# An antibody Fv against a bacterial PqqD family protein

A phenylalanine projects from a helix of the target, a bacterial HPr-rel-A system PqqD family protein, into a hydrophobic patch bordered by acidic residues and an exposed strand. All structures and binding changes described here come from computation, and none has been measured.

Target sequence: MDNNQSKQGQSVALPKADVLMRLALSDSGFVFDPVTGNSFTVNGSGLAILRRLQQQGSDLAGTVASLCEEFDVEAMAAERDVIEFANLLRNAFK

Starting Fv: VH: QVQLQESGPGLVKPSQTLSLTCSFSGFSLSTTGAGVGWIRQPSGKGLEWLAYIYSFDLKSYNPSLKSRLTISKDTSKNQVSLKITSVTAADTAVYFCARIYDNSYDYWGQGTLVTVSS VL: DIQMTQSTSSLSASVGDRVTITCRASQRIDDYLAWYQQKPGKAVKLLIYYADSLQSGVPSRFSGSGSGTDYTLTISSLQQEDFATYFCQQAFQTPLTFGQGTKLEIK

The predicted pose of the binder on its target:
Amino acid sequence: MDNNQSKQGQSVALPKADVLMRLALSDSGFVFDPVTGNSFTVNGSGLAILRRLQQQGSDLAGTVASLCEEFDVEAMAAERDVIEFANLLRNAFK
Amino acid sequence: QVQLQESGPGLVKPSQTLSLTCSFSGFSLSTTGAGVGWIRQPSGKGLEWLAYIYSFDLKSYNPSLKSRLTISKDTSKNQVSLKITSVTAADTAVYFCARIYDNSYDYWGQGTLVTVSS
Amino acid sequence: DIQMTQSTSSLSASVGDRVTITCRASQRIDDYLAWYQQKPGKAVKLLIYYADSLQSGVPSRFSGSGSGTDYTLTISSLQQEDFATYFCQQAFQTPLTFGQGTKLEIK
């Protein structure tokens, strides 16, 4: 019912769209931010989420819908993964 | 209560691979925001960041060690491992693992000494 | 890479003294600066994060200040247990880098 994940982690606050749009991504999971010079790698799940966040302008509902459309996953599970991954992005990019 | 503990070989011969394990409790890599990082301190020197890892295998390495580092996790065991290949005497240090959050290390292990010697 | 410089490698002081330790970054780090305390045989302890935020469980005599490239750790009234080595660390970008440390010794 009440989703505490949304409240706490908004922190949950998805990364700003302009931060996401500047990132360079590769099919191998390499991520580079040309503004800060930071880089890291992610697995296939992380890459899929990051690409949909870019495509959807950092919109939670749109990202979840896009993931469900392309993959055979339930919306609640996808939402939890997107929120978790967004928290990690916040820690990785300043 | 967050706790981390390093385990390692103590003594490693030059050119071999150094393998370290961080066992932790009081948090999980499957939850929000936290990861595990490795830091080392050679005798009489400062601290040097080596690598970190989060969920989704989000990870980064210190480029000064080039491609000698590999970090991995076993989420079900609450363990993170670090390997350093082709070790030399310069790799002799105390090795720490620590919980990383927002690029700061809020809980550290006690450290484990690794000596590279013939 | 961002270099962190602690210009003083060792500092002598007495119990009750006010002590200031400085740290300089080679570029602006937007307050992404942490302070750590290290004692032999003990786990390293986070004191301050985000330049001026006190970590839970750390005594209020510790405080952080600064901005841009210049940051300061202050101990307002030195206690016996505060004799240790203190490191700064930038949390702005990888590679994450530390100052070389300032050893605080009994005068």

Binder residues carry HC for the heavy chain or LC for the light chain, and unprefixed residues belong to the target. Numbering runs sequentially along each chain and follows no antibody scheme.

In the starting model, HC F56 of CDR-H2 lies among target S45, G46, I49, D81, E84 and F85, while the same loop makes backbone hydrogen bonds with T41 and N43. Each variant is built on, and compared with, the working design, meaning the best one so far.

## CDR-H1 and CDR-H3 near the target's C-terminus

HC T32S leaves computed binding about the same and is not kept. Neither threonine nor serine has a stable target contact at this CDR-H1 position, so the lost methyl group probably matters little.

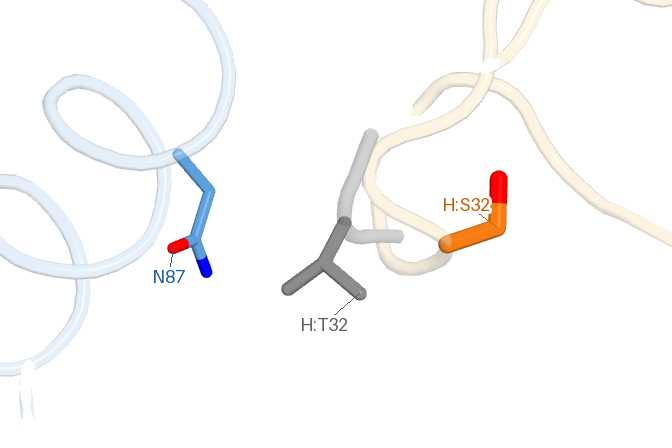
HC T32S near target N87, with the old side chain in gray, the new one in orange and the target in blue. Only one of the repeated predictions is pictured each time, with dashes for its possible hydrogen bonds; the text goes by what most predictions agree on, which may be fewer bonds.

HC D102E makes no appreciable difference in silico, and the aspartate stays. Its salt bridge with target K94 gives way to glutamate packing against N91. The longer side chain keeps the charge, and its new contact may offset the lost one.

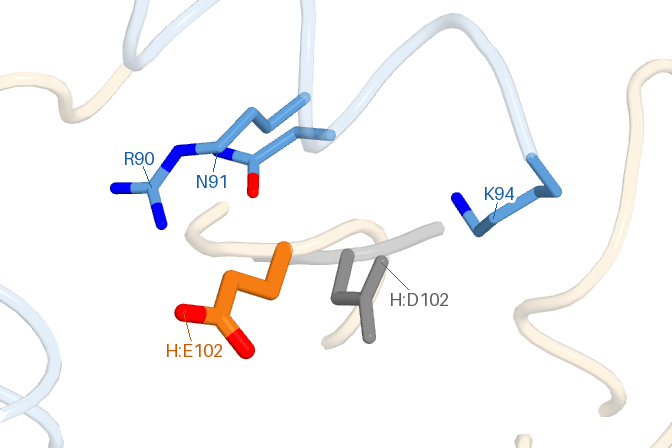
HC D102E with target R90, N91 and K94.

HC Y101W is also predicted to be neutral and is set aside. The tyrosine has no persistent partner, whereas the larger indole reaches target N91. An added contact evidently need not improve a design.

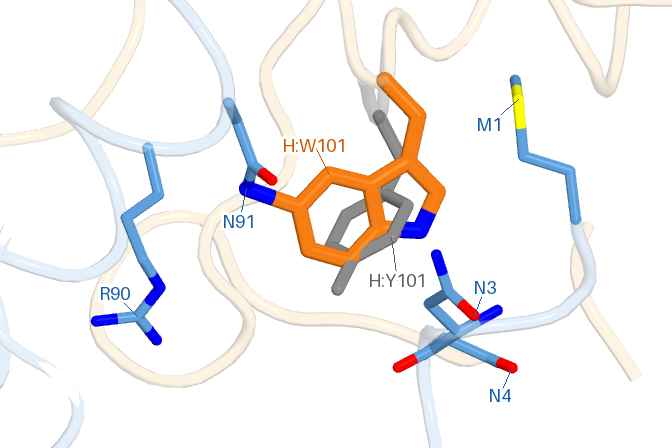
HC Y101W with target M1, N3, N4, R90 and N91.

## The CDR-H2 contact patch and neighboring loops

With HC S30V/Y54F/D57Y, computed binding goes down, so the variant is dropped. HC V30 rests on target E84, which serine only grazes, HC F54 adds N91 to its L88 contact, and HC Y57 remains as marginal to T41, V42 and N43 as the aspartate. Elsewhere, HC S55 settles against E84, and hydrogen bonds appear from the HC D102 backbone to N91 and from HC N103 to K94. These added contacts do not explain the loss, and no single substitution can be blamed.

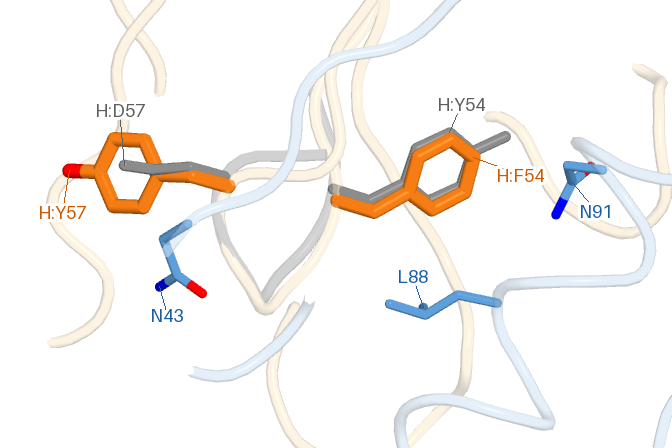
HC Y54F/D57Y with target N43, L88 and N91.

HC T31L/Y54T/F56L brings a large predicted loss and is discarded. The variant cannot be placed reliably on the target, so its contacts are unknown. In the working design, HC T31 brushes E84, HC Y54 leans on L88 and HC F56 fills the space between the helices. Losing both aromatic rings plausibly leaves this surface poorly filled, though the effects cannot be separated.

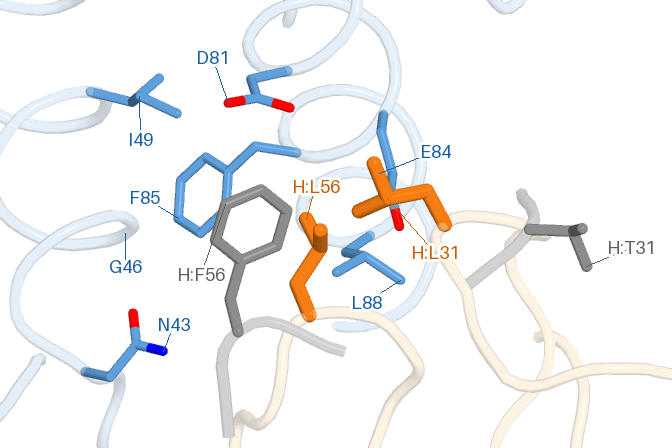
HC T31L/F56L laid onto the earlier design's pose, with target residues including G46, I49, E84 and F85.

HC L58H is predicted to destabilize the complex severely and is rejected. Leucine covers target F40 and V42, while histidine yields no dependable binding geometry. A likely reason is that the polar imidazole is costly to bury against side chains that offer it no hydrogen-bond partner.

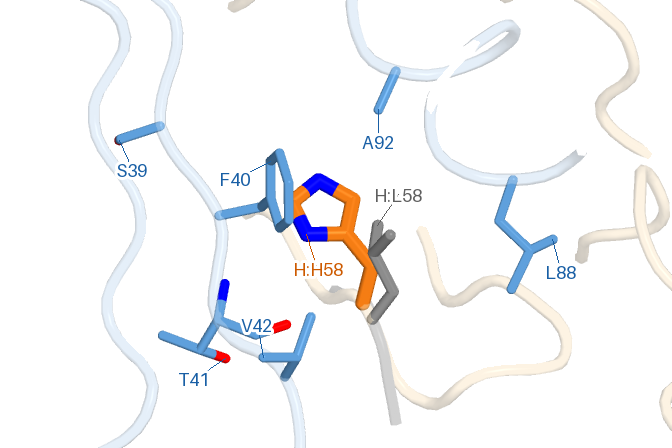
HC L58H overlaid on the earlier design's pose, with target residues including F40, V42, L88 and A92.

HC G33E/D102E with LC F92L performs on a par with the working design in silico and is not adopted. The backbone hydrogen bond from HC G33 to target N91 dwindles to a faint contact, and HC S55 loses its bond to E84. HC E102 again trades the K94 salt bridge for packing against N91, and LC L92 skims N38 where the phenylalanine skims K94. The lost polar contacts seem either dispensable or compensated.

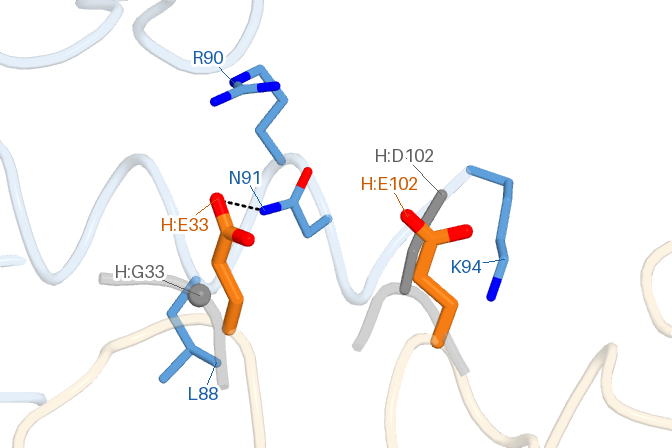
HC G33E/D102E with target L88, R90, N91 and K94.

HC S55K/F56R/L58I is predicted to bind far more weakly and goes no further. It alters the residues that hydrogen-bond to target E84, sit against F85 and cover F40 and V42, and no trustworthy pose results. Positive charges might seem suited to D81 and E84, but the surroundings of HC F56 also include nonpolar I49 and F85. Burying arginine there is one possible cause.

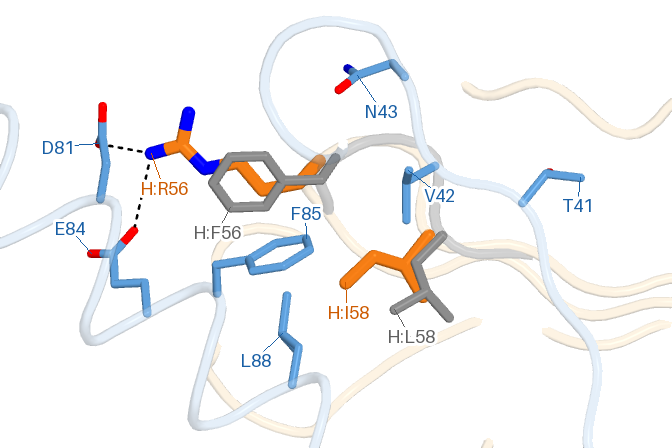
HC F56R/L58I with target residues including V42, D81, E84 and F85.

After HC I100V, computed binding is essentially unchanged, and isoleucine remains. Neither side chain engages the target consistently, which fits the tolerance for a smaller residue at this CDR-H3 position.

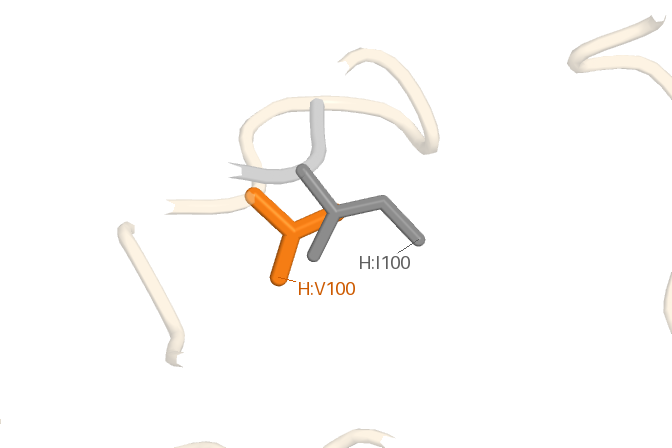
HC I100V, with no target residue close enough to be drawn.

HC F56T/L58M/S60H underperforms by a wide margin in silico and is abandoned. The model finds no convincing placement for it. Threonine is probably too small to replace the ring beside target F85, but the variant also changes the leucine on F40 and V42 and removes the serine hydroxyl that bonds to the S39 backbone. Any of these could contribute.

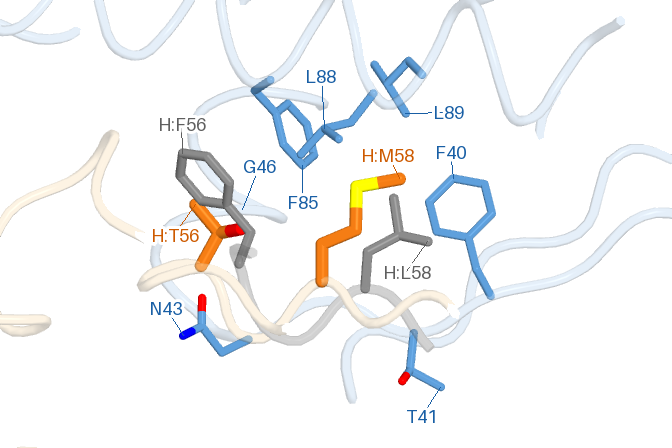
HC F56T/L58M with target residues including F40, N43, G46, F85 and L88.

## CDR-L3 and CDR-H2 along the target strand

LC Q93N gives a predicted gain and enters the working design. Glutamine makes only glancing contact with target T36 and N38, whereas asparagine hydrogen-bonds to the T36 backbone. The same amide on a shorter, less flexible side chain appears better positioned for the start of this strand.

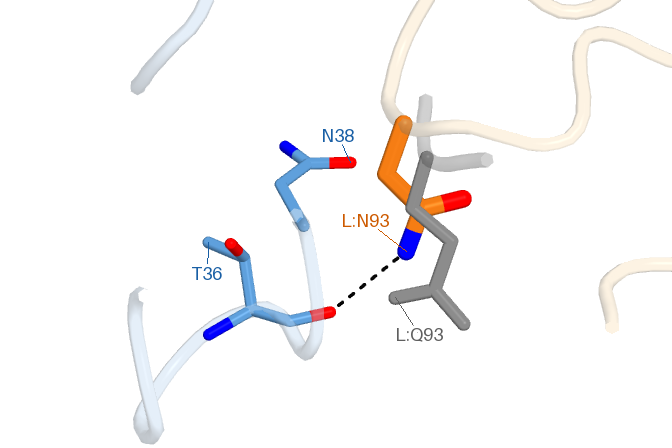
LC Q93N with target T36 and N38.

HC L58F is predicted to stabilize the complex and is carried forward. Phenylalanine keeps the leucine's contacts with target F40 and V42 and extends to F85, L88 and A92, spanning strand and helix. The Fv shifts, and LC F92 gains a backbone hydrogen bond to K94. Given the histidine result, this site seems to favor nonpolar bulk, with a ring alone being insufficient.

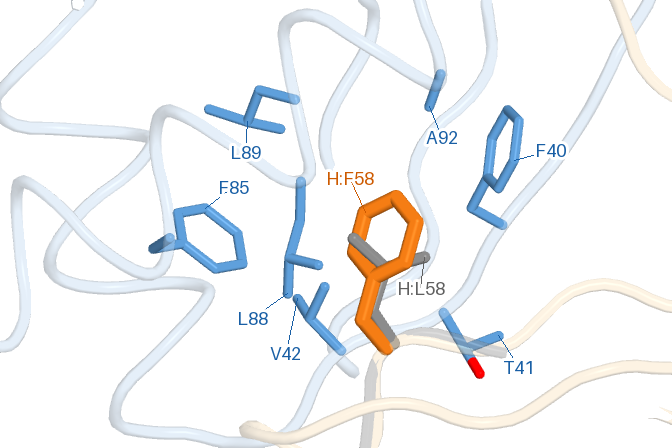
HC L58F with target residues including F40, V42, F85, L88 and A92.

LC P95H sends computed binding sharply down, so this variant is not retained. Proline lightly touches target N38, but the Fv moves and leaves histidine without a lasting partner. LC T94 gains contact with A92, while HC S60 comes away from F40. Removing proline's backbone constraint may disturb CDR-L3, with no histidine contact to compensate in this pose.

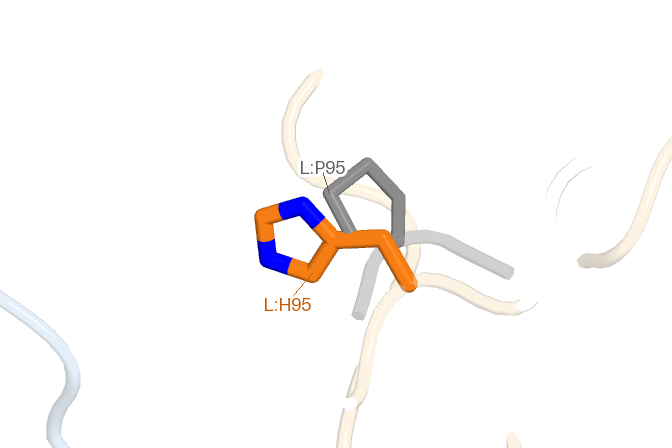
LC P95H with the old binder laid onto the new pose and no target residue near enough to be drawn.

## The polar rim of the interface

HC D102L causes a large predicted loss and is discarded. In the current working design, the aspartate lies against target N91 and hydrogen-bonds to it. Leucine has a similar branched shape but no polar side-chain atoms, and the variant has no reliable pose. Since glutamate is tolerated in the starting design, the position probably needs an acidic or at least polar group.

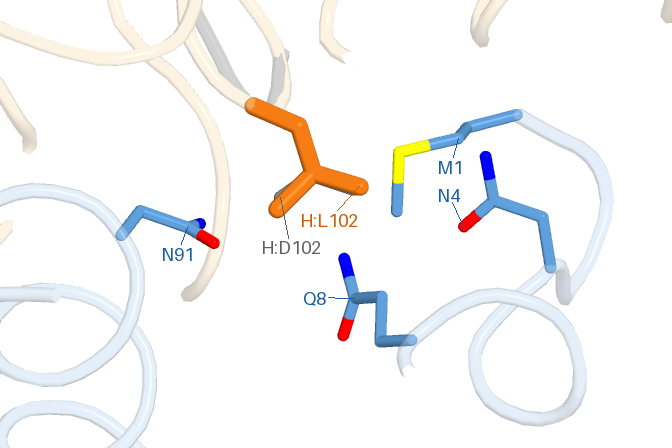
HC D102L laid onto the earlier design's pose, with target M1, N4, Q8 and N91.

HC Y54Q/K59H with LC P95H is predicted to bind more tightly, and all three substitutions join the working design. HC Q54 rests against target L88 as the tyrosine does. HC H59 preserves the backbone pairing with T41 and adds packing against it. LC H95 now lies on N38 and hydrogen-bonds to both the backbone and side chain of S39.

Nearby, the LC A91 backbone bonds to K94, and LC T94 bonds to the S39 backbone and meets A92. HC F58 gives up F85 and A92, and HC S60 loses F40. LC P95H alone is strongly unfavorable, so the HC substitutions may allow a fit in which the histidine finds partners, although neither is tested separately.

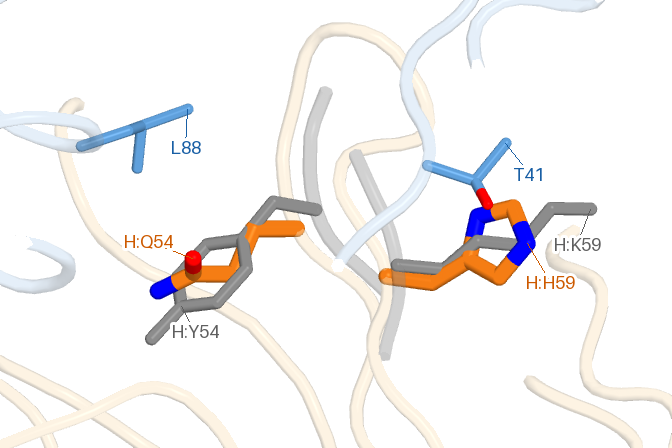
HC Y54Q/K59H with target T41 and L88.

HC T32S, made on this new background, leaves computed binding level and is not kept. Threonine and serine both just brush target E84 and N87, suggesting that the position remains peripheral.

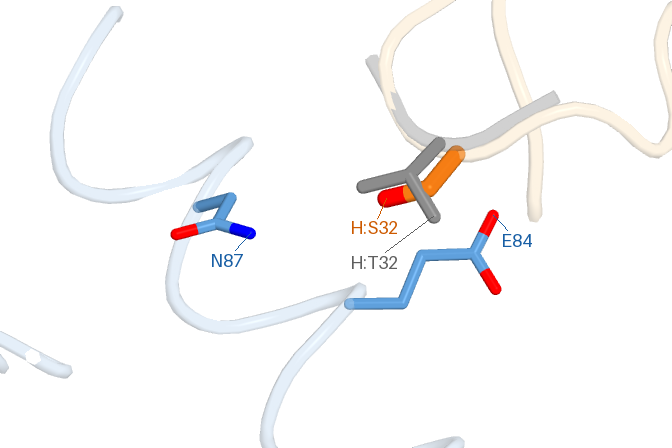
HC T32S with target E84 and N87.

## The whole interface

The best design carries HC Y54Q/L58F/K59H and LC Q93N/P95H, and it far outperforms the starting Fv in silico.

Final Fv: VH: QVQLQESGPGLVKPSQTLSLTCSFSGFSLSTTGAGVGWIRQPSGKGLEWLAYIQSFDFHSYNPSLKSRLTISKDTSKNQVSLKITSVTAADTAVYFCARIYDNSYDYWGQGTLVTVSS VL: DIQMTQSTSSLSASVGDRVTITCRASQRIDDYLAWYQQKPGKAVKLLIYYADSLQSGVPSRFSGSGSGTDYTLTISSLQQEDFATYFCQQAFNTHLTFGQGTKLEIK

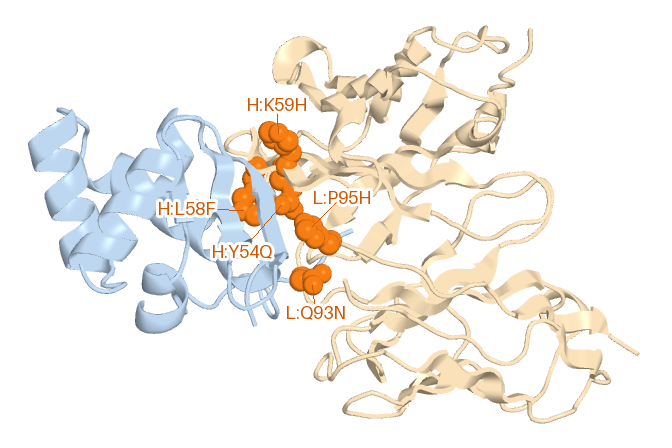
The final complex, with the target in pale blue, the binder in pale orange and the side chains that differ from the start as orange spheres.

The predictions favor a hydrophobic core built on CDR-H2, with HC F56 between the target helices and HC F58 over F40, V42 and L88. The evidence for HC F58 is direct, while the case for HC F56 rests on its contacts and on variants with several substitutions. Backbone hydrogen bonds from HC F56 to N43 and from HC H59 to T41 align the loop, and HC S55 offers a hydroxyl to E84.

Around this core, the predictions favor polar side chains that reach a partner. HC D102 bonds to N91, LC N93 ends up against N38, and LC T94 and LC H95 engage N38 and S39, with the histidine favored only alongside HC Y54Q/K59H. The terminal K94 is held by LC Y32, LC A91 and LC F92. Conservative changes at HC positions 32, 100 and 101 offer little. The computed results argue against histidine at HC 58, leucine at HC 102, LC P95H on its own, and combinations that put a smaller or charged residue in place of HC F56.